A lone arginine stands out among the acidic and hydrophobic side chains of this site on a DUF7674 domain-containing protein from Oxalobacteraceae. Every structure and binding effect described here is predicted by computation, not measured.

Target sequence: MIHMEEMRQLLCRTYPGLRDRVVASADEWIGEDGEFIAQAWLSQLCTLVQQRFLQGDYEQSAALFDLVERLLDEGDDRVKAAIATGFIEGLQHQQEVDPVLWQPLLGSSATAHLKAMNNFYGIDA

Starting minibinder, 76 residues: MFAEVLVKLKSGKLVHVEVEAESEEEYFEYLAVMRELARNNTYDTKEEVRKVFEEVFRKKFGDEVVEKMRVIPLKR

The two are predicted to dock like this:
């Protein structure tokens, strides 16, 4: 089972540009109780991924999306929630890039989550 | 399952709100309400966020769901 600290380490290892963003903005991710608020942190990952797609840089994305699948499958309940709401739903809500660029990279668990969300809200995406 | 949103105060500070859901239906239902409250209101403080979210959730879903709600402002 993967917990929050390991999730952070895996993501930063797989997507190096994320580590620099985390260090530069550390206070934005920590709650007043000292707890790491992963949803806030993962919204930055959505921004970084979309920026790289706009620049035509796709090479690191396949490994990232494979890790996302692993986190959805092997993460604890809070890791699963953060990935689902912070990253997967974040990509769809931000829509800085055409979904055809990232939808094929989604694994089965991520795809199932998006389909369930779209079906519940009546979204044709 | 945890439905969660980030609420932005007038100051620009973020407040994390989460509610534990026992089903996918509850998850999406809670999330829709939470997103509406985050978008359609202006908040000065974390206490206002808690008050509004608790009031609406208690009315729509009952007292037990409010006990499963967490409201955590970010340090920055």
């Amino acid at each position: 089972m993967i917990h929050m600290e390991e999730m952070r380490q895996l993501l930063c290892r797989t997507y190096p540009g994320l580590r620099d963003r985390v260090v530069a903005s550390a206070d934005e991710w920590i709650g007043e109780d000292g707890e790491f608020i992963a949803q806030a942190w993962l919204s930055q990952l959505c921004t970084l991924v979309q920026q790289r797609f706009l620049q035509g840089d796709y090479e690191q994305s396949a490994a990232l999306f494979d890790l996302v699948e692993r986190l959805l499958d092997e993460g604890d309940d809070r890791v699963k929630a953060a990935i689902a709401t912070g990253f997967i739903e974040g990509l769809q809500h931000q829509q800085e890039v055409d979904p055809v660029l990232w939808q094929p990279l989604l694994g089965s668990s991520a795809t199932a989550h998006l389909k369930a969300m779209n079906n519940f809200y009546g979204i044709d995406a | 399952m945890f439905a969660e949103v980030l609420v932005k105060l007038k100051s620009g500070k973020l407040v994390h709100v989460e509610v534990e859901a026992e089903s996918e239906e509850e998850y999406f239902e809670y999330l829709a309400v939470m997103r509406e409250l985050a978008r359609n209101n202006t908040y000065d403080t974390k206490e206002e966020v808690r008050k509004v979210f608790e009031e609406v959730f208690r009315k729509k879903f009952g007292d037990e769901v409010v006990e499963k709600m967490r409201v955590i402002p970010l340090k920055r």

The binder's strands and tail lie against the target around Asp27 to Ala40 and Asp77 to Ala81, while its first helix meets target Glu89 and the stretch from His113 to Tyr121. Each variant edits the running best and is compared with it, and only improvements are carried forward.

Q: Would the binder bind better or worse after Glu4→Gln?

A: Neither, it is predicted to be similar, so the starting design stays. On the binder's first strand, both residues make a backbone hydrogen bond to target Gln39, and removing the charge leaves that contact intact.

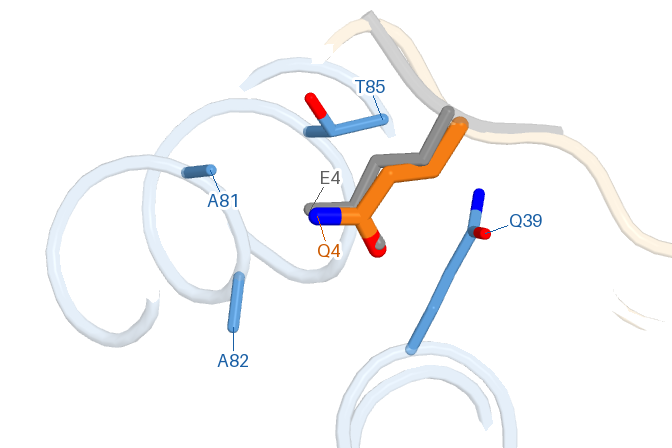
Glu4→Gln, with the old side chain gray, the new one orange, and target Gln39, Ala81, Ala82 and Thr85 blue. Dashes in these pictures mark polar contacts in a single prediction; the description keeps to bonds found in a majority of the models.

Q: Does Glu24→Arg/Tyr27→Lys make the binder bind the target better?

A: No, predicted binding stays about the same. In the binder's first helix, Arg24 rests on target Ala116, which glutamate only grazes. Tyr27 hydrogen-bonds to target Glu89 and leans on His113, whereas lysine forms a salt bridge with Glu89 and a hydrogen bond to target Thr85. The gains and losses may cancel.

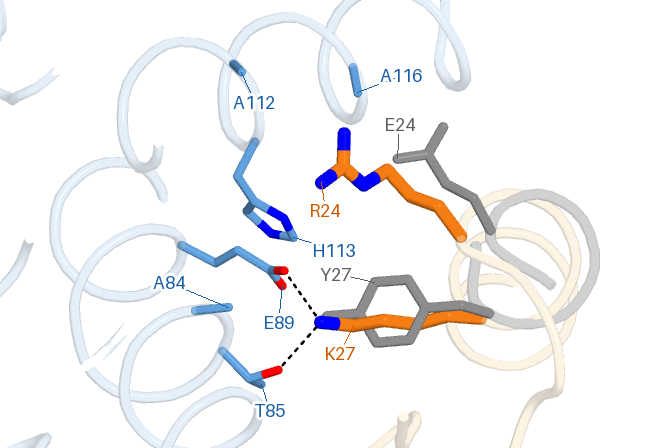
Glu24→Arg/Tyr27→Lys beside target Thr85, Glu89, His113 and Ala116.

Q: Would the His16→Phe/Leu31→Gln variant hurt the binder's grip on the target?

A: No, it is predicted to improve it, and this becomes the running best. On the second strand, His16 touches target Ile37, while phenylalanine reaches Gln39 as well. Binder position 31, in the helix, only brushes target Thr85, Glu89 and Tyr121 either way. A larger, more hydrophobic ring plausibly suits Ile37, though the two edits cannot be separated.

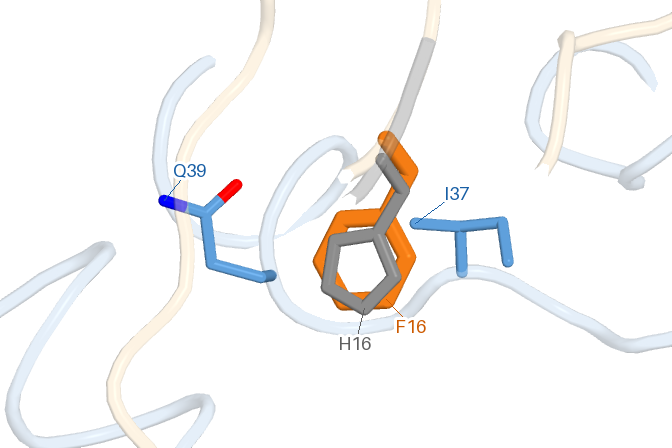
His16→Phe beside target Ile37 and Gln39.

Q: Would binding be better or worse after Leu6→Ala/Phe16→Ile?

A: Far worse, in the prediction. In the running best, first-strand Leu6 covers target Ala40, and binder Phe16 covers target Ile37 and Gln39. The variant cannot be placed reliably, so its contacts are unknown. Shrinking both side chains may leave this patch underfilled.

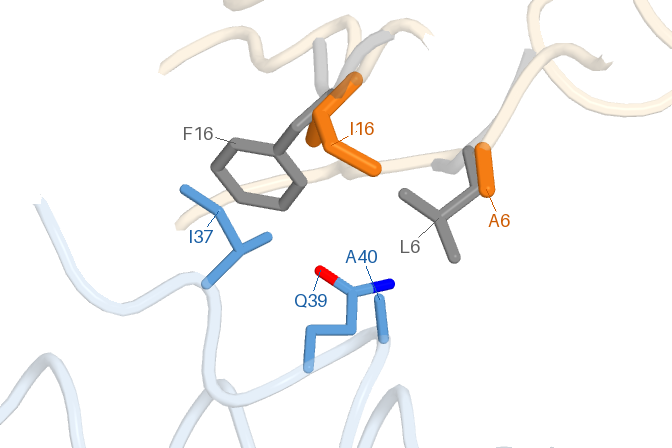
Leu6→Ala/Phe16→Ile with target Ile37, Gln39 and Ala40.

Q: Does Glu4→Gln make the present running best bind better?

A: Yes, predicted binding goes up, and the edit is kept. Here binder Glu4 already touches target Gln39 and Ala81 and hydrogen-bonds to Thr85. Glutamine preserves all this and also nestles against Thr85, while binder Arg35 gains contact with target His93. A neutral amide may be easier to bury than a charge, which could matter more now that the side chain is enclosed than in the starting design.

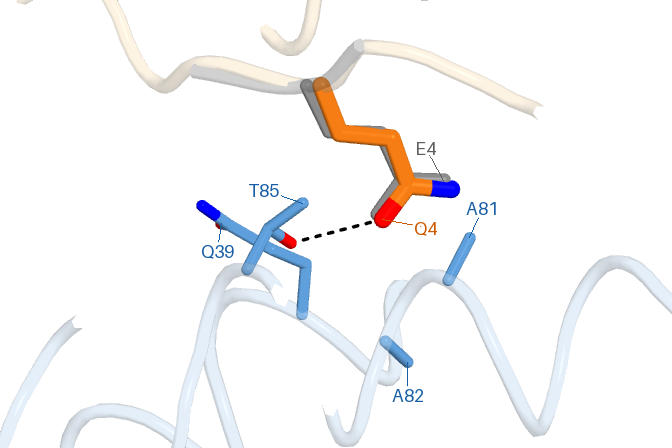
Glu4→Gln among target Gln39, Ala81, Ala82 and Thr85.

Q: Would Glu18→Pro hurt the binder's grip?

A: Yes, it is expected to weaken binding greatly. Glu18, on the second strand, forms a salt bridge with target Arg78, while proline makes no lasting contact. Proline also lacks the backbone NH used in strand pairing, so both the lost charge and a disturbed strand may contribute.

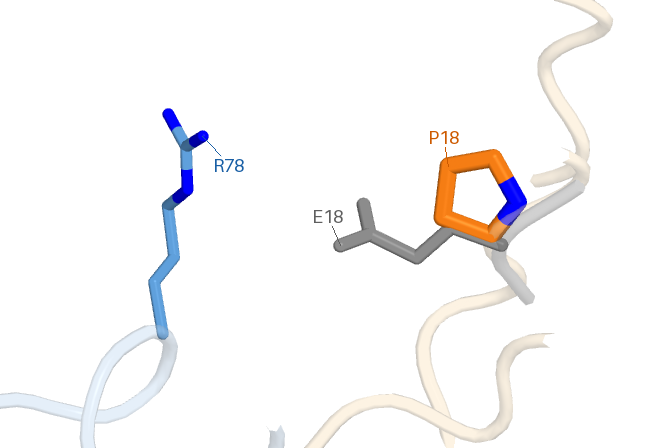
Glu18→Pro opposite target Arg78.

Q: Would the binder bind better or worse after Phe2→Ala/Leu74→Phe?

A: Worse, as modelled. First-strand Phe2 lies against target Asp77 and Arg78, whereas alanine merely skims Ala81 and Thr85. In the binder's tail, Leu74 touches target Ile37, and phenylalanine adds Glu28, Trp29 and Ala40. Binder Glu18 also loses its bridge to Arg78, so the broader tail contact apparently fails to repay the losses around that arginine.

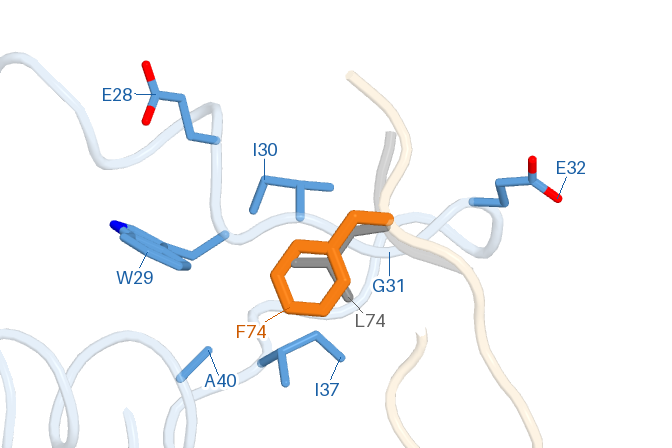
Leu74→Phe near target Glu28, Trp29, Ile37 and Ala40.

Q: Does Gln4→Tyr/Lys75→Tyr make the binder bind better?

A: No, it is predicted to bind far worse. Gln4 fits among target Gln39, Ala81 and Thr85, and the tail's Lys75 lies along target Ile30 and Glu32, pairing backbones with Ile30. No dependable arrangement emerges for the variant. Tyrosine may be too bulky at position 4, but either edit could be responsible.

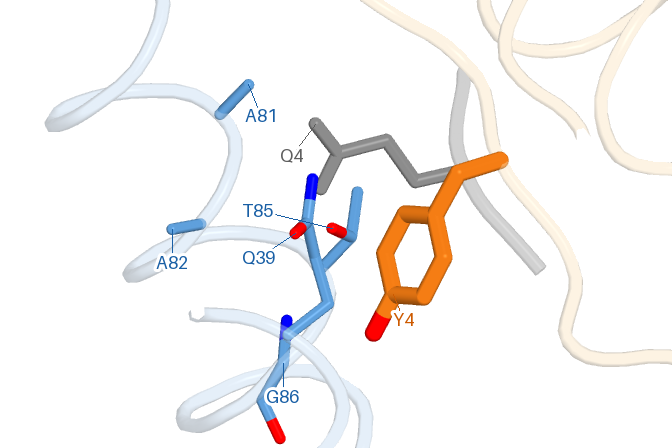
Gln4→Tyr with target Gln39, Ala81, Ala82, Thr85 and Gly86.

Q: Would Phe16→Ile/Glu24→Gln hurt the binder's hold?

A: Yes, predicted binding falls sharply. The variant's position on the target is uncertain. Binder Glu24 hardly reaches target Ala116, whereas binder Phe16 sits on target Ile37 and Gln39. Both variants with Ile16 fare badly, which suggests that a branched side chain cannot replace the flat ring, although neither tests it alone.

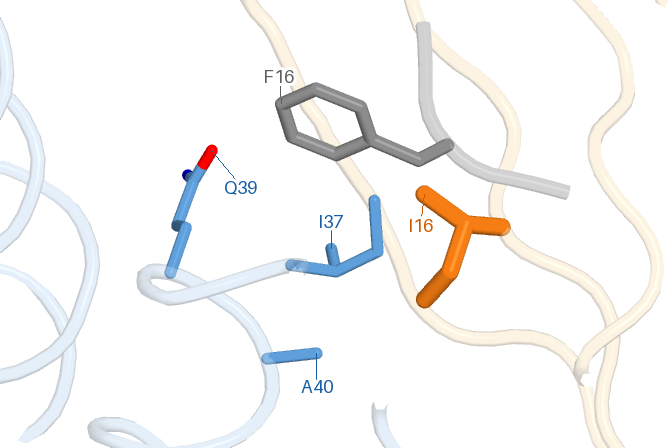
Phe16→Ile with target Ile37, Gln39 and Ala40.

Q: Would binding be better or worse after Lys75→Arg/Arg76→Tyr?

A: Neither, it is expected to be similar, and the edits are dropped. Arg75 keeps lysine's contacts with target Ile30 and Glu32 and adds a hydrogen bond to the backbone of target Gly31. At the binder's tip, Arg76 touches target Asp27 and Glu28, but tyrosine retains only Asp27, perhaps offsetting the gain.

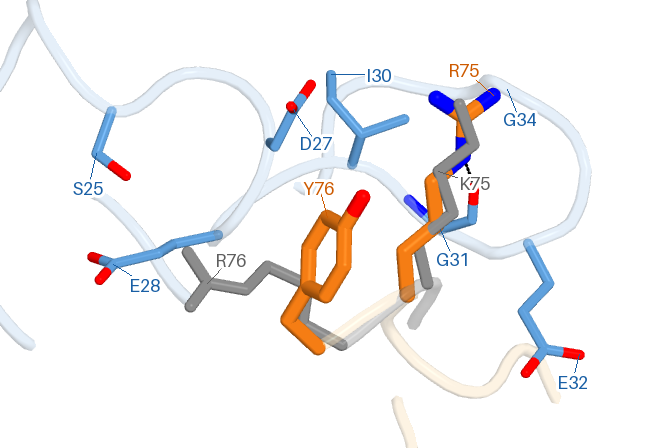
Lys75→Arg/Arg76→Tyr along target Asp27, Glu28, Ile30, Gly31 and Glu32.

Q: Does Tyr27→Asp/Ile72→His improve binding?

A: No, computed binding is far worse. Binder Tyr27 touches target Thr85 and His113 and hydrogen-bonds to Glu89, while third-strand Ile72 rests on target Gly31 and Asp33. The variant yields no trustworthy complex. Aspartate may be repelled by Glu89, and histidine may fit the target's loop poorly.

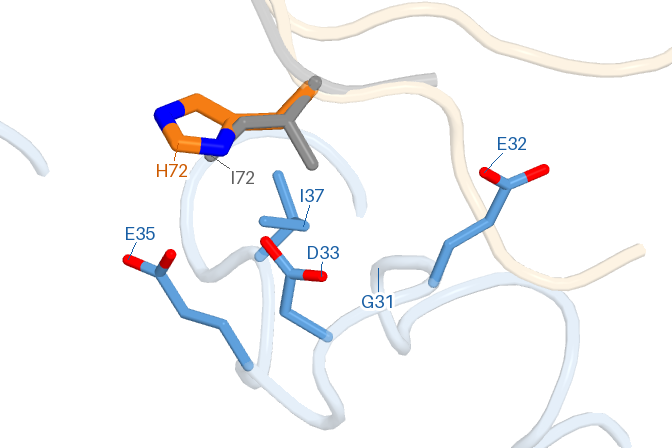
Ile72→His beside target Gly31, Glu32, Asp33, Glu35 and Ile37.

Q: Would the Phe16→Tyr/Glu18→Asp variant hurt the binder's grip?

A: Yes, it is predicted to weaken binding. Tyr16 keeps target Ile37 but loses Gln39, while the shorter Asp18 still bridges to target Arg78. Binder Gln4 also loses its contact with target Ala81 and its hydrogen bond to Thr85, which now bonds with binder Tyr27. Even conservative edits seem able to shift how the sheet sits.

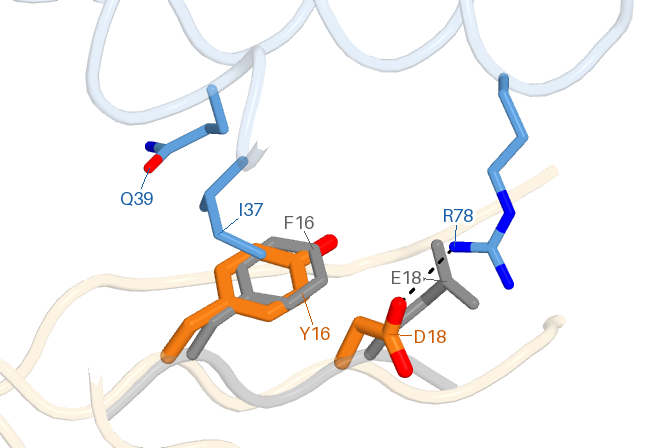
Phe16→Tyr/Glu18→Asp with target Ile37, Gln39 and Arg78.

Q: Would the binder bind better or worse after Gln4→Val/Arg35→Thr?

A: Much worse, as computed. Val4 still touches target Gln39 and Thr85, but misses Ala81 and cannot make glutamine's side-chain hydrogen bond. In the binder's helix, Arg35 forms a salt bridge with target Glu89 and lies against His93, while threonine holds on to nothing. Losing polar reach at both positions probably explains the drop.

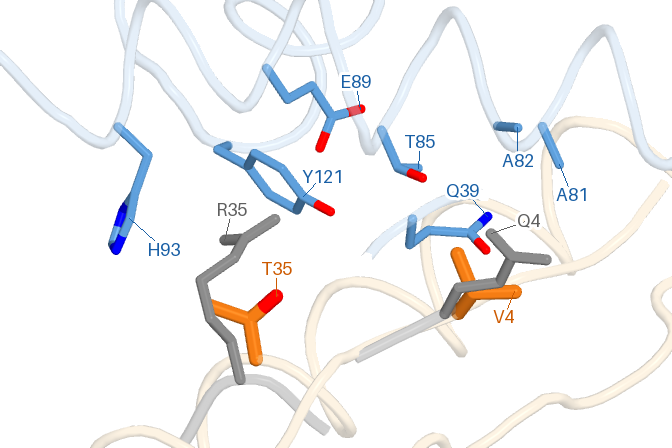
Gln4→Val/Arg35→Thr with target Gln39, Ala81, Thr85, Glu89 and His93.

Q: Does Phe2→Asn/Glu18→Ile make the binder bind better?

A: No, it is expected to bind far worse. Both edits remove partners of target Arg78: the ring that lies against it and Asp77, and the acid that pairs with its charge. The variant has no reliable placement, but the result agrees with the other edits that disturb this arginine's partners.

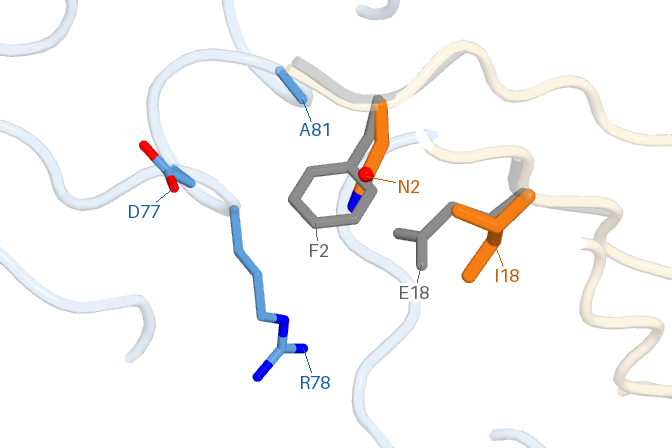
Phe2→Asn/Glu18→Ile near target Asp77, Arg78 and Ala81.

Q: Would Ala32→Ser/Lys75→Arg hurt the binder's grip?

A: No, modelled binding improves, and this becomes the running best. In the binder's helix, Ala32 touches target Tyr121, while serine has no consistent partner. Arg75 retains lysine's contacts and again hydrogen-bonds to the backbone of target Gly31, a task suited to its donor-rich tip. That bond may help, but it also appears in the earlier variant with no net gain, so neither edit can take sole credit.

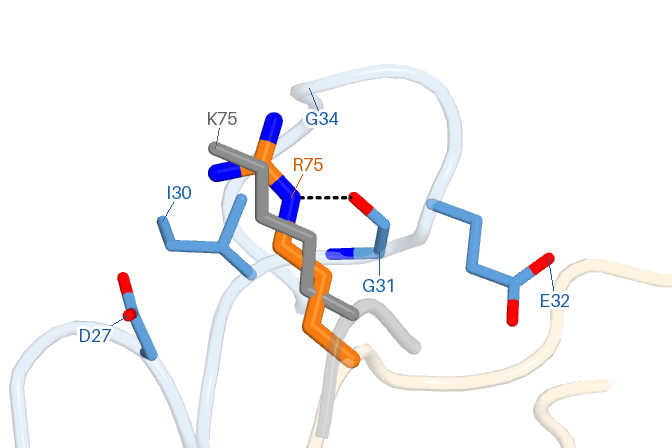
Lys75→Arg beside target Ile30, Gly31 and Glu32.

Q: Would binding be better or worse after Leu6→Ile/Phe16→Tyr?

A: Far worse, by prediction. Ile6 touches target Ala40 as leucine does, and Tyr16 again keeps target Ile37 but loses Gln39. Binder Lys13 loses its salt bridge to target Glu32, and binder Gln31 loses a hydrogen bond it makes to target Glu89 in the running best. The added hydroxyl or altered branching may displace the binder, though local contacts alone hardly explain so large a drop.

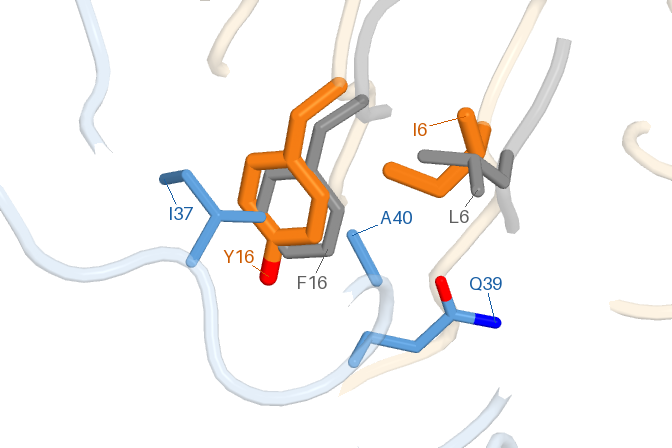
Leu6→Ile/Phe16→Tyr with target Ile37, Gln39 and Ala40.

Q: Does Phe2→Tyr make the binder bind the target better?

A: No, predicted binding holds steady, and the running best stays. Tyrosine keeps the ring against target Asp77 and Arg78 and also reaches Ala81. This position seems to accept either aromatic side chain.

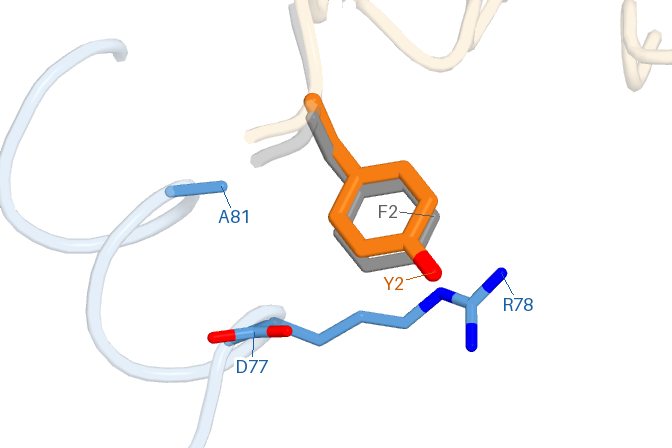
Phe2→Tyr beside target Asp77, Arg78 and Ala81.

The best design overall carries Glu4→Gln/His16→Phe/Leu31→Gln/Ala32→Ser/Lys75→Arg. It is predicted to bind far better than the starting design, with a confidently modelled interface.

Final sequence: MFAQVLVKLKSGKLVFVEVEAESEEEYFEYQSVMRELARNNTYDTKEEVRKVFEEVFRKKFGDEVVEKMRVIPLRR

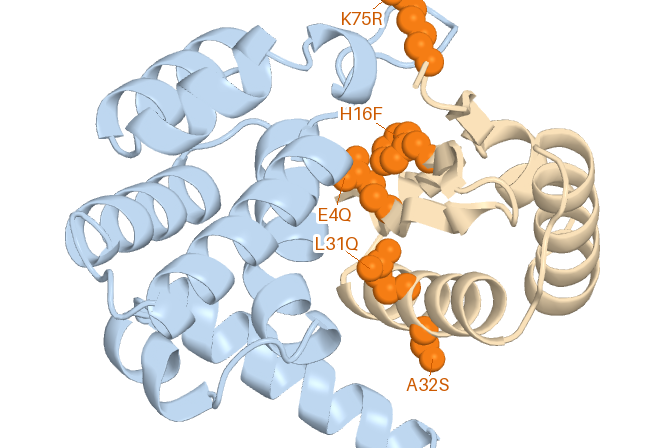
The final complex, with the target pale blue, the binder pale orange, and side chains that differ from the start as orange spheres.

The predictions favor a binder whose sheet fits closely around target Ile37, Gln39 and Ala40, with phenylalanine at binder position 16 and leucine at 6. Glutamine at 4 supplies a neutral hydrogen-bonding partner for target Thr85. Target Arg78 is best met by an aromatic ring at binder position 2 and glutamate at 18.

In the binder's helix, they favor long hydrogen-bond donors facing target Glu89 and His93: tyrosine or possibly lysine at 27, glutamine at 31 and arginine at 35. Binder Phe28, never edited, covers target Ala116, Met117 and Phe120. Binder Pro73 and Arg75 pair backbones with target Glu32 and Ile30, and the arginine's side chain reaches target Gly31.

The predictions disfavor proline at binder position 18. On the less direct evidence of paired edits, they also argue against isoleucine or tyrosine at 16, valine or tyrosine at 4, losing the ring at 2, an acid at 27 and a short side chain at 35.